The target was adenosylcobinamide kinase from Bacillota, possibly a single domain of it: MILIIGGFAQGKLHYVKQSYVRCEDGRKVAVLDGTLELPAETGALQVIVNHLHHSIREQLRQGTAPEAMIEHFCKEHPDCILICDEIGNGIVPMEAEERIYRERTGRILEQLAAQADEVVRVVCGIGQKIK

The starting design was a helical minibinder of 89 residues: SDEEEKVFLKLIKINLKVVKRLLKYNDENDKDKIDIIYDRVKKDNGDIEDEEELEEALDHRKEYLKGMSKEELKEWAKKLEKKIKEEDN

This is the structural model for those sequences.
Amino acid sequence: MILIIGGFAQGKLHYVKQSYVRCEDGRKVAVLDGTLELPAETGALQVIVNHLHHSIREQLRQGTAPEAMIEHFCKEHPDCILICDEIGNGIVPMEAEERIYRERTGRILEQLAAQADEVVRVVCGIGQKIK
Amino acid sequence: SDEEEKVFLKLIKINLKVVKRLLKYNDENDKDKIDIIYDRVKKDNGDIEDEEELEEALDHRKEYLKGMSKEELKEWAKKLEKKIKEEDN
Repeated sequence: MILIIGGFAQGKLHYVKQSYVRCEDGRKVAVLDGTLELPAETGALQVIVNHLHHSIREQLRQGTAPEAMIEHFCKEHPDCILICDEIGNGIVPMEAEERIYRERTGRILEQLAAQADEVVRVVCGIGQKIK
Repeated sequence: SDEEEKVFLKLIKINLKVVKRLLKYNDENDKDKIDIIYDRVKKDNGDIEDEEELEEALDHRKEYLKGMSKEELKEWAKKLEKKIKEEDN
């Protein structure tokens, strides 16, 4: 899988569409927003998960395991592109639930970066390959 | 979304203003002043929402500048100007 990270509003989805989407191949692209639920559909060749951190937050709120769901999704879609905000550098006091969300998201991103074929950080719409 | 794109352009423009001020002063010790310059540019643009995510997005951009040499800042400014021009079209 490919992991795309960066702060809020860095233009990550736009960067992905320009860098990894091949319209000339006639491939279908499925862009999921804040969810890992892909409708059963033939012909979806490229899956992009935008706002992965929203999916993580929702699963934590529901008491489900985001790590296991992401692992399963990557197994089913080994060429997927995961787009996630980098969060958790604030020094502002946070509620305990928010600290858990930020800490868990950070751990998940470290685990995904270790597994990814490519890791790109996007800053101001400009990609910086890390791995 | 349209909201995220509006925020994106606003933050790029702020980052460019900061870089230009850093380059204008041409002082090796200006890295210690990055926080001050960034905060002033933030205030001068006055239209930043009170959400923590927006503040963190600005902080991430600020931290990137602290790691840059003067030559990297010059190249960064060129990239930002190009990106802004592309998004205005």

The site lay across two target loops, G7 to G11 and C124 to G125, with V123, I126 and Q128 on neighbouring strands, H14 and Q18 on a helix, and H51 and D85 nearby. The binder met it with helices 1, 3 and 4. Every structure and every effect on binding described here was computed, and none was measured.

The first round tried E4S+V7I+F8K, and the variant was predicted to engage the target less strongly than the starting design. The binder's E4 and V7 had rested on target F8 and A9, with E4 hydrogen bonding to H51, while the binder's own F8 lay across both target loops. The variant could not be placed reliably. Serine shortens the reach and lysine replaces a flat ring with a charge, but neither could be blamed alone.

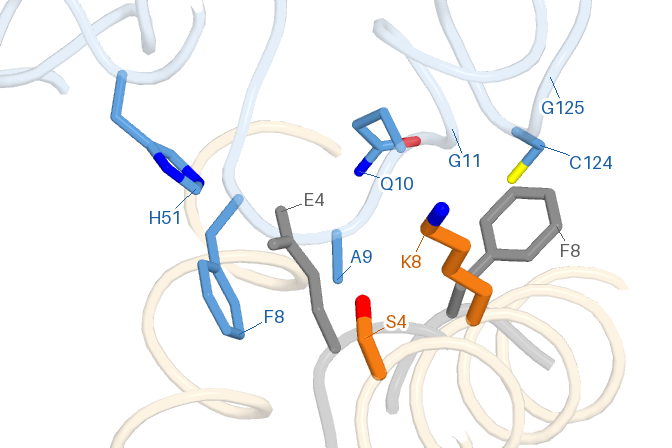
Binder edits F8K and E4S near target F8 to G11, H51, C124 and G125, with old side chains gray, new ones orange and target residues blue. Dashes in these pictures mark polar contacts in a single prediction; the text goes by what most predictions agree on, which may be fewer bonds.

Next came A57L, with a predicted loss of affinity. The binder's A57, on helix 3, had sat against target F8. Leucine might seem a natural partner for that ring, but no dependable model of the complex emerged. Perhaps its branched, nonpolar end fitted poorly beside the loop backbone.

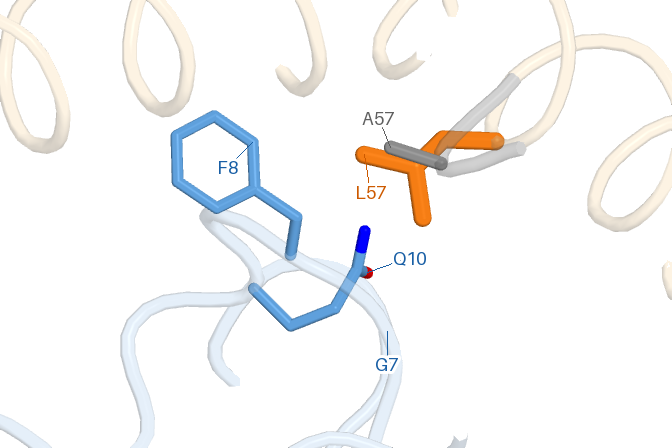
A57L beside target G7, F8 and Q10.

With L11Y+E53D+K79E, the binder likely ranked below the starting design. Its L11 had only grazed target A9, while E53 leaned on target F8 and K79 on I126. The new binding mode was uncertain, so the effects of added bulk, a shorter acid and a reversed charge could not be separated.

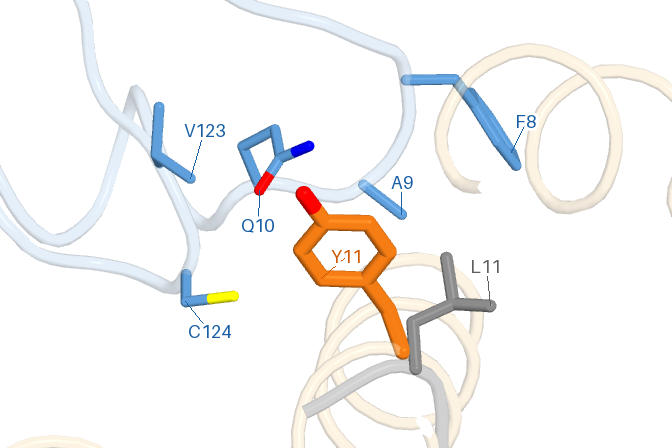
L11Y, laid onto the earlier design's pose, near target F8 to Q10, V123 and C124.

In a word, the prediction for E4H was worse. The variant had no well-defined placement, but this time the edit stood alone. Histidine probably could not reproduce the way the binder's flexible glutamate lay along target F8 and A9 and reached H51.

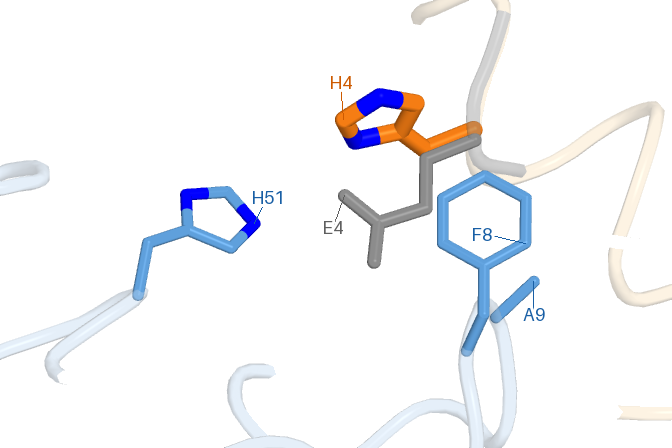
E4H, laid onto the earlier design's pose, near target F8, A9 and H51.

The E87N variant was predicted to engage the target about as strongly as the starting design, which was retained. The binder's E87, at the end of helix 4, had only brushed target H14. That suggested a peripheral position, although the variant's placement was uncertain too.

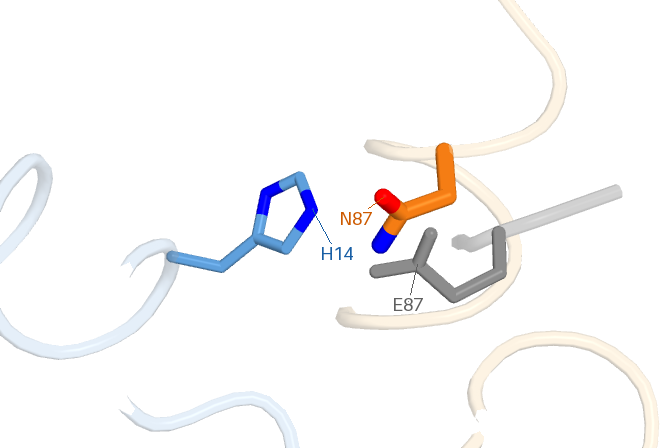
E87N beside target H14.

For K83N, the predicted outcome was a gain of affinity. The binder's lysine had simply rested against target G125. Asparagine kept that contact and hydrogen bonded to H14 and to the backbone of C124 and G125. A short amide can both donate and accept hydrogen bonds, which plausibly suited this exposed turn. The binder's L80 also gained contact with target I126, and its E86 with H14. This became the best design so far.

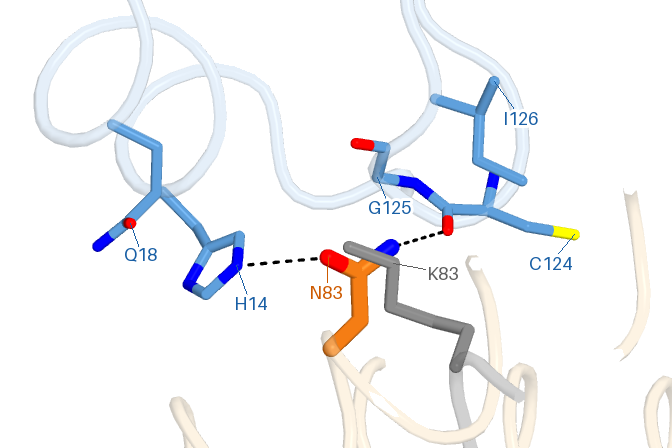
K83N among target H14, Q18 and C124 to I126.

With L11I+W76F+L80F, the binder likely ranked below the K83N design. Its W76 had covered target V123 and I126, and L80 had covered C124 and I126, while L11 was marginal. All the replacements were hydrophobic, yet the complex could not be modelled with confidence. Shape may have mattered here as well as greasiness.

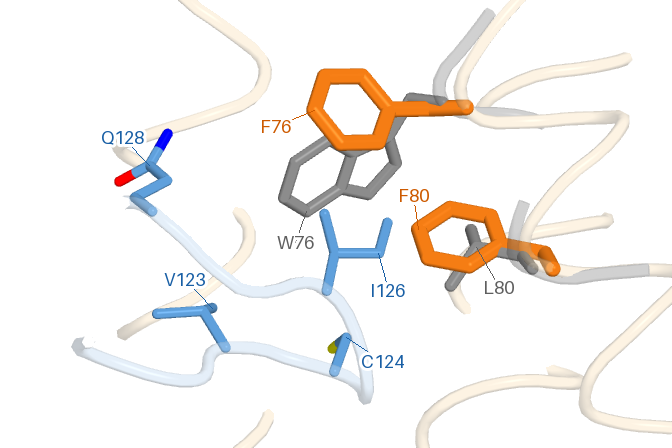
W76F and L80F against target V123, C124, I126 and Q128.

The short verdict on F8L+N15F+N83K was much worse, as computed. These edits removed the binder ring that spanned both target loops and now also touched H14, enlarged a residue next to target C124, and undid the hydrogen-bonding asparagine. No reliable placement remained, and any of them could have contributed.

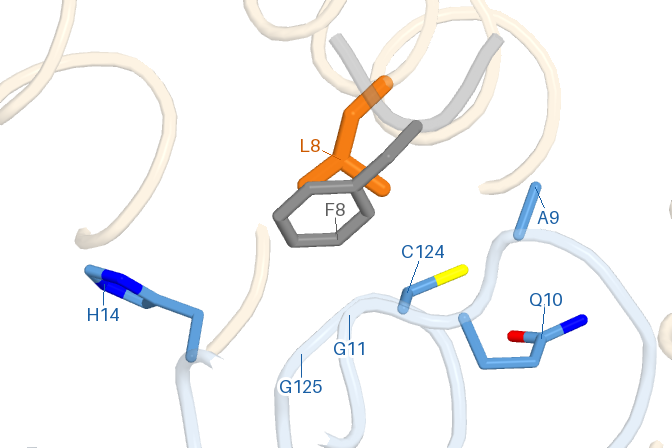
F8L near target A9 to G11, H14, C124 and G125.

The F8Y variant was predicted to engage the target about as strongly as the best design so far, and was not kept. Tyrosine still lay across target A9 to G11, C124 and G125, though it no longer touched H14, and the binder's N83 lost its hold on G125. The six-membered ring apparently did the work, with no net benefit from the hydroxyl.

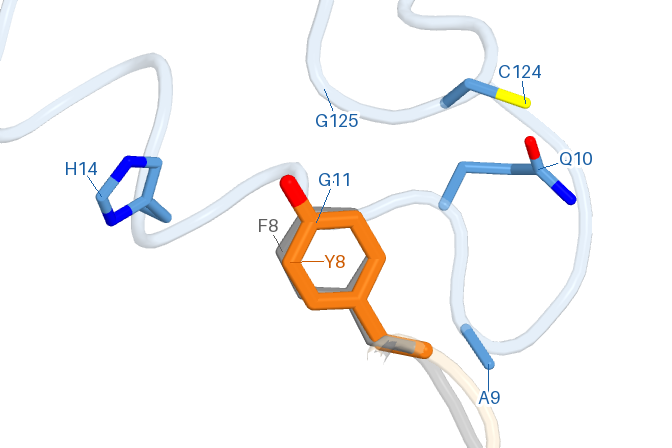
F8Y near target A9 to G11, H14, C124 and G125.

For F8H, the prediction was a large loss of affinity. The contacts of the binder's phenylalanine with both loops gave way to an uncertain binding mode. Since tyrosine had been tolerated, aromaticity alone seemed insufficient: histidine is smaller and more polar, and probably made a poor cover for the target's glycines and cysteine.

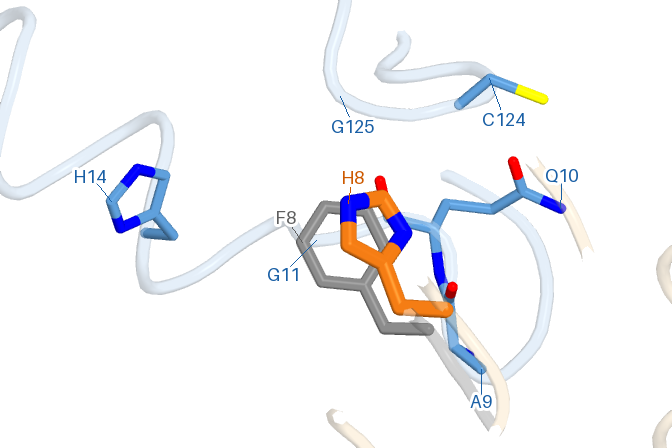
F8H near target A9 to G11, H14, C124 and G125.

With F8Y+L11R+I12T, the binder likely ranked below the best design so far. Tyrosine behaved as before, and N83 again let go of target G125. The binder's R11 gained a hydrogen bond to the backbone of target F8, but V7 lost contact with that residue, and T12 only grazed the C124 that isoleucine had packed against. Because F8Y alone was neutral, the polar replacements at 11 and 12 were the likelier cause.

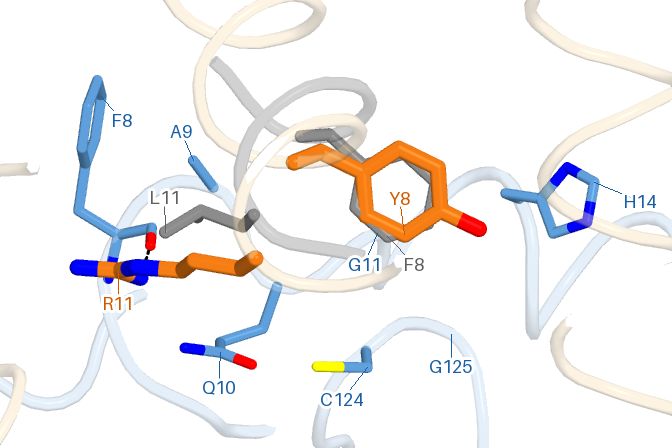
F8Y and L11R near target F8 to G11, H14, C124 and G125.

Summed up briefly, K79S+N83K+E87K was predicted to be much worse. The binder's K79 had lain on target I126, N83 had bonded to H14 and the C124 turn, and E87 had been peripheral. The variant could not be positioned reliably. Restoring lysine at 83 presumably gave back the earlier gain, but the other edits may have deepened the loss.

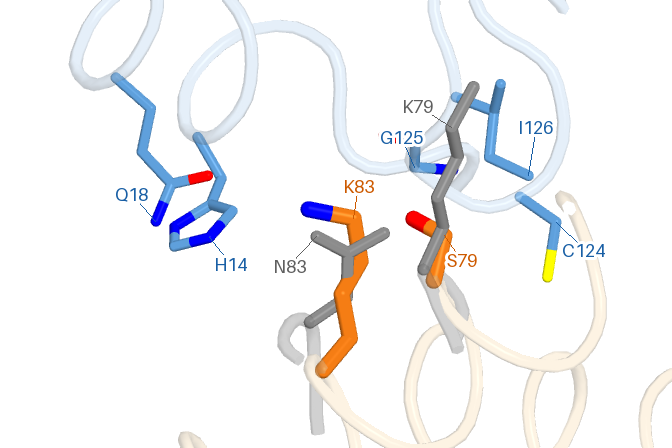
N83K and K79S near target H14, Q18 and C124 to I126.

The E51Y+H60E+K79L variant was predicted to engage the target less strongly than the best design so far. Binder position 51, in a loop, made no lasting contact either way, and L79 met target I126 as lysine had. The binder's H60 had by now only skimmed target N89, and glutamate there put a negative charge near the target's E86. Repulsion was a plausible cause, though the binder also lost R61's hydrogen bond to target Q10 and N83's packing on G125.

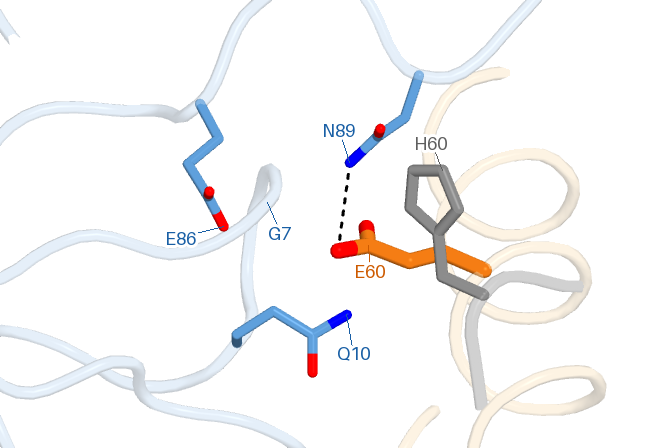
H60E near target G7, Q10, E86 and N89.

For A57E, the predicted outcome was a gain of affinity. The binder's alanine now only brushed target F8 and Q10, whereas glutamate packed against F8. Binder R61 gained hydrogen bonds to the backbone of target F8 and A9, although it left V123, and binder E53 left F8. Unlike the leucine tried earlier, glutamate offers a slim stem for the ring and a polar tip, which may have suited the loop's edge. A57E was carried forward alongside K83N.

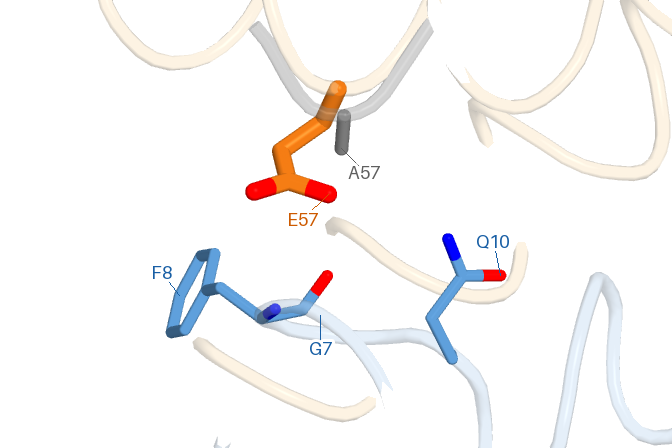
A57E beside target G7, F8 and Q10.

With R61V+A77I+E86D, the binder likely ranked far above the best design so far, and all three edits were kept. Valine gave up arginine's hydrogen bonds to target F8, A9 and Q10 and packed on V123 and C124. The binder's L11 now reached Q10 and C124, and its F8 touched H14. Binder D86 stayed against target H14 but hydrogen bonded to Q18 instead, N83 lost G125, and position 77 remained out of steady contact. A compact nonpolar residue may have let the helices seat more snugly, but no edit was tested alone.

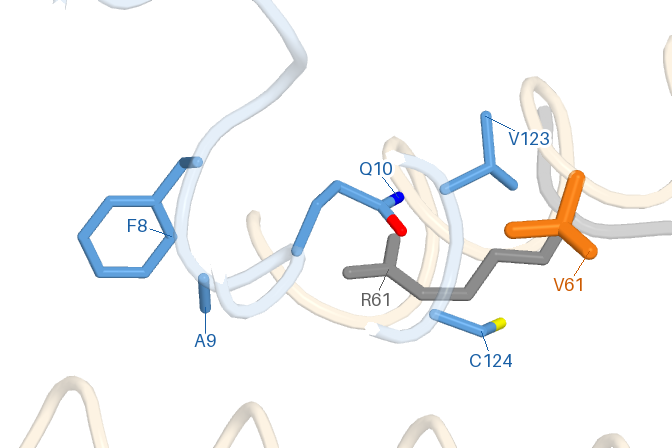
R61V near target F8 to Q10, V123 and C124.

Put simply, the prediction for E53N+E57K+D86E was much worse, and it was discarded. The binder's E57 had by then been touching target G7 and F8 and hydrogen bonding to Q10 and the F8 backbone. Lysine kept only the packing on F8, which binder N53 and V7 no longer held. Binder E86 bonded to both H14 and Q18, so the damage more likely arose around the target's F8 loop.

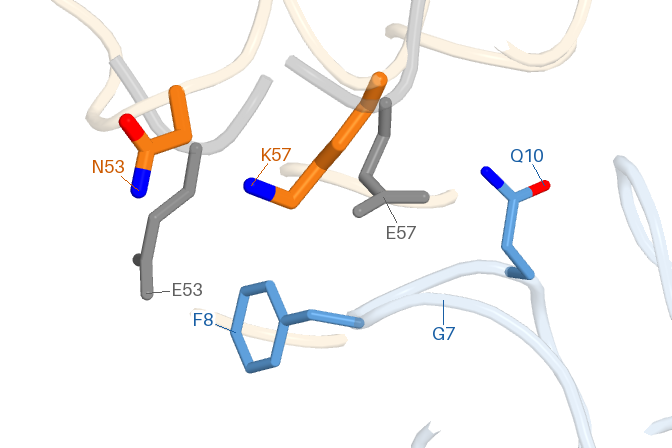
E57K and E53N beside target G7, F8 and Q10.

The best design overall carried A57E+R61V+A77I+K83N+E86D. It had a confidently modelled interface and was predicted to bind far better than the start: SDEEEKVFLKLIKINLKVVKRLLKYNDENDKDKIDIIYDRVKKDNGDIEDEEELEEELDHVKEYLKGMSKEELKEWIKKLEKNIKDEDN

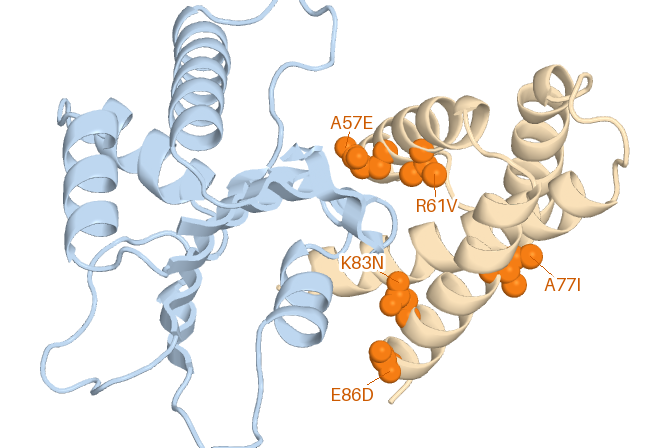
The final complex, with the target pale blue, the binder pale orange and side chains that differ from the start as orange spheres.

For this target, the predictions favored a nonpolar centre with well-placed polar residues around it. Binder position 8 needed phenylalanine or tyrosine across both target loops. L11, I12, V61, W76 and L80 covered the target's V123 to I126 stretch, with Y64 bonding to Q128, though their separate contributions were untested. At the rim, the predictions favored glutamate at 4 for target H51, glutamate at 57 for the F8 and Q10 loop, and asparagine at 83 for H14 and the C124 backbone, with D86 reaching Q18. They argued against histidine at 4 or 8, leucine at 57 and lysine at 83. Less certainly, because those edits came in groups, they also disfavored lysine at 57, polar residues at 11 and 12, and an acid at 60 facing the target's E86.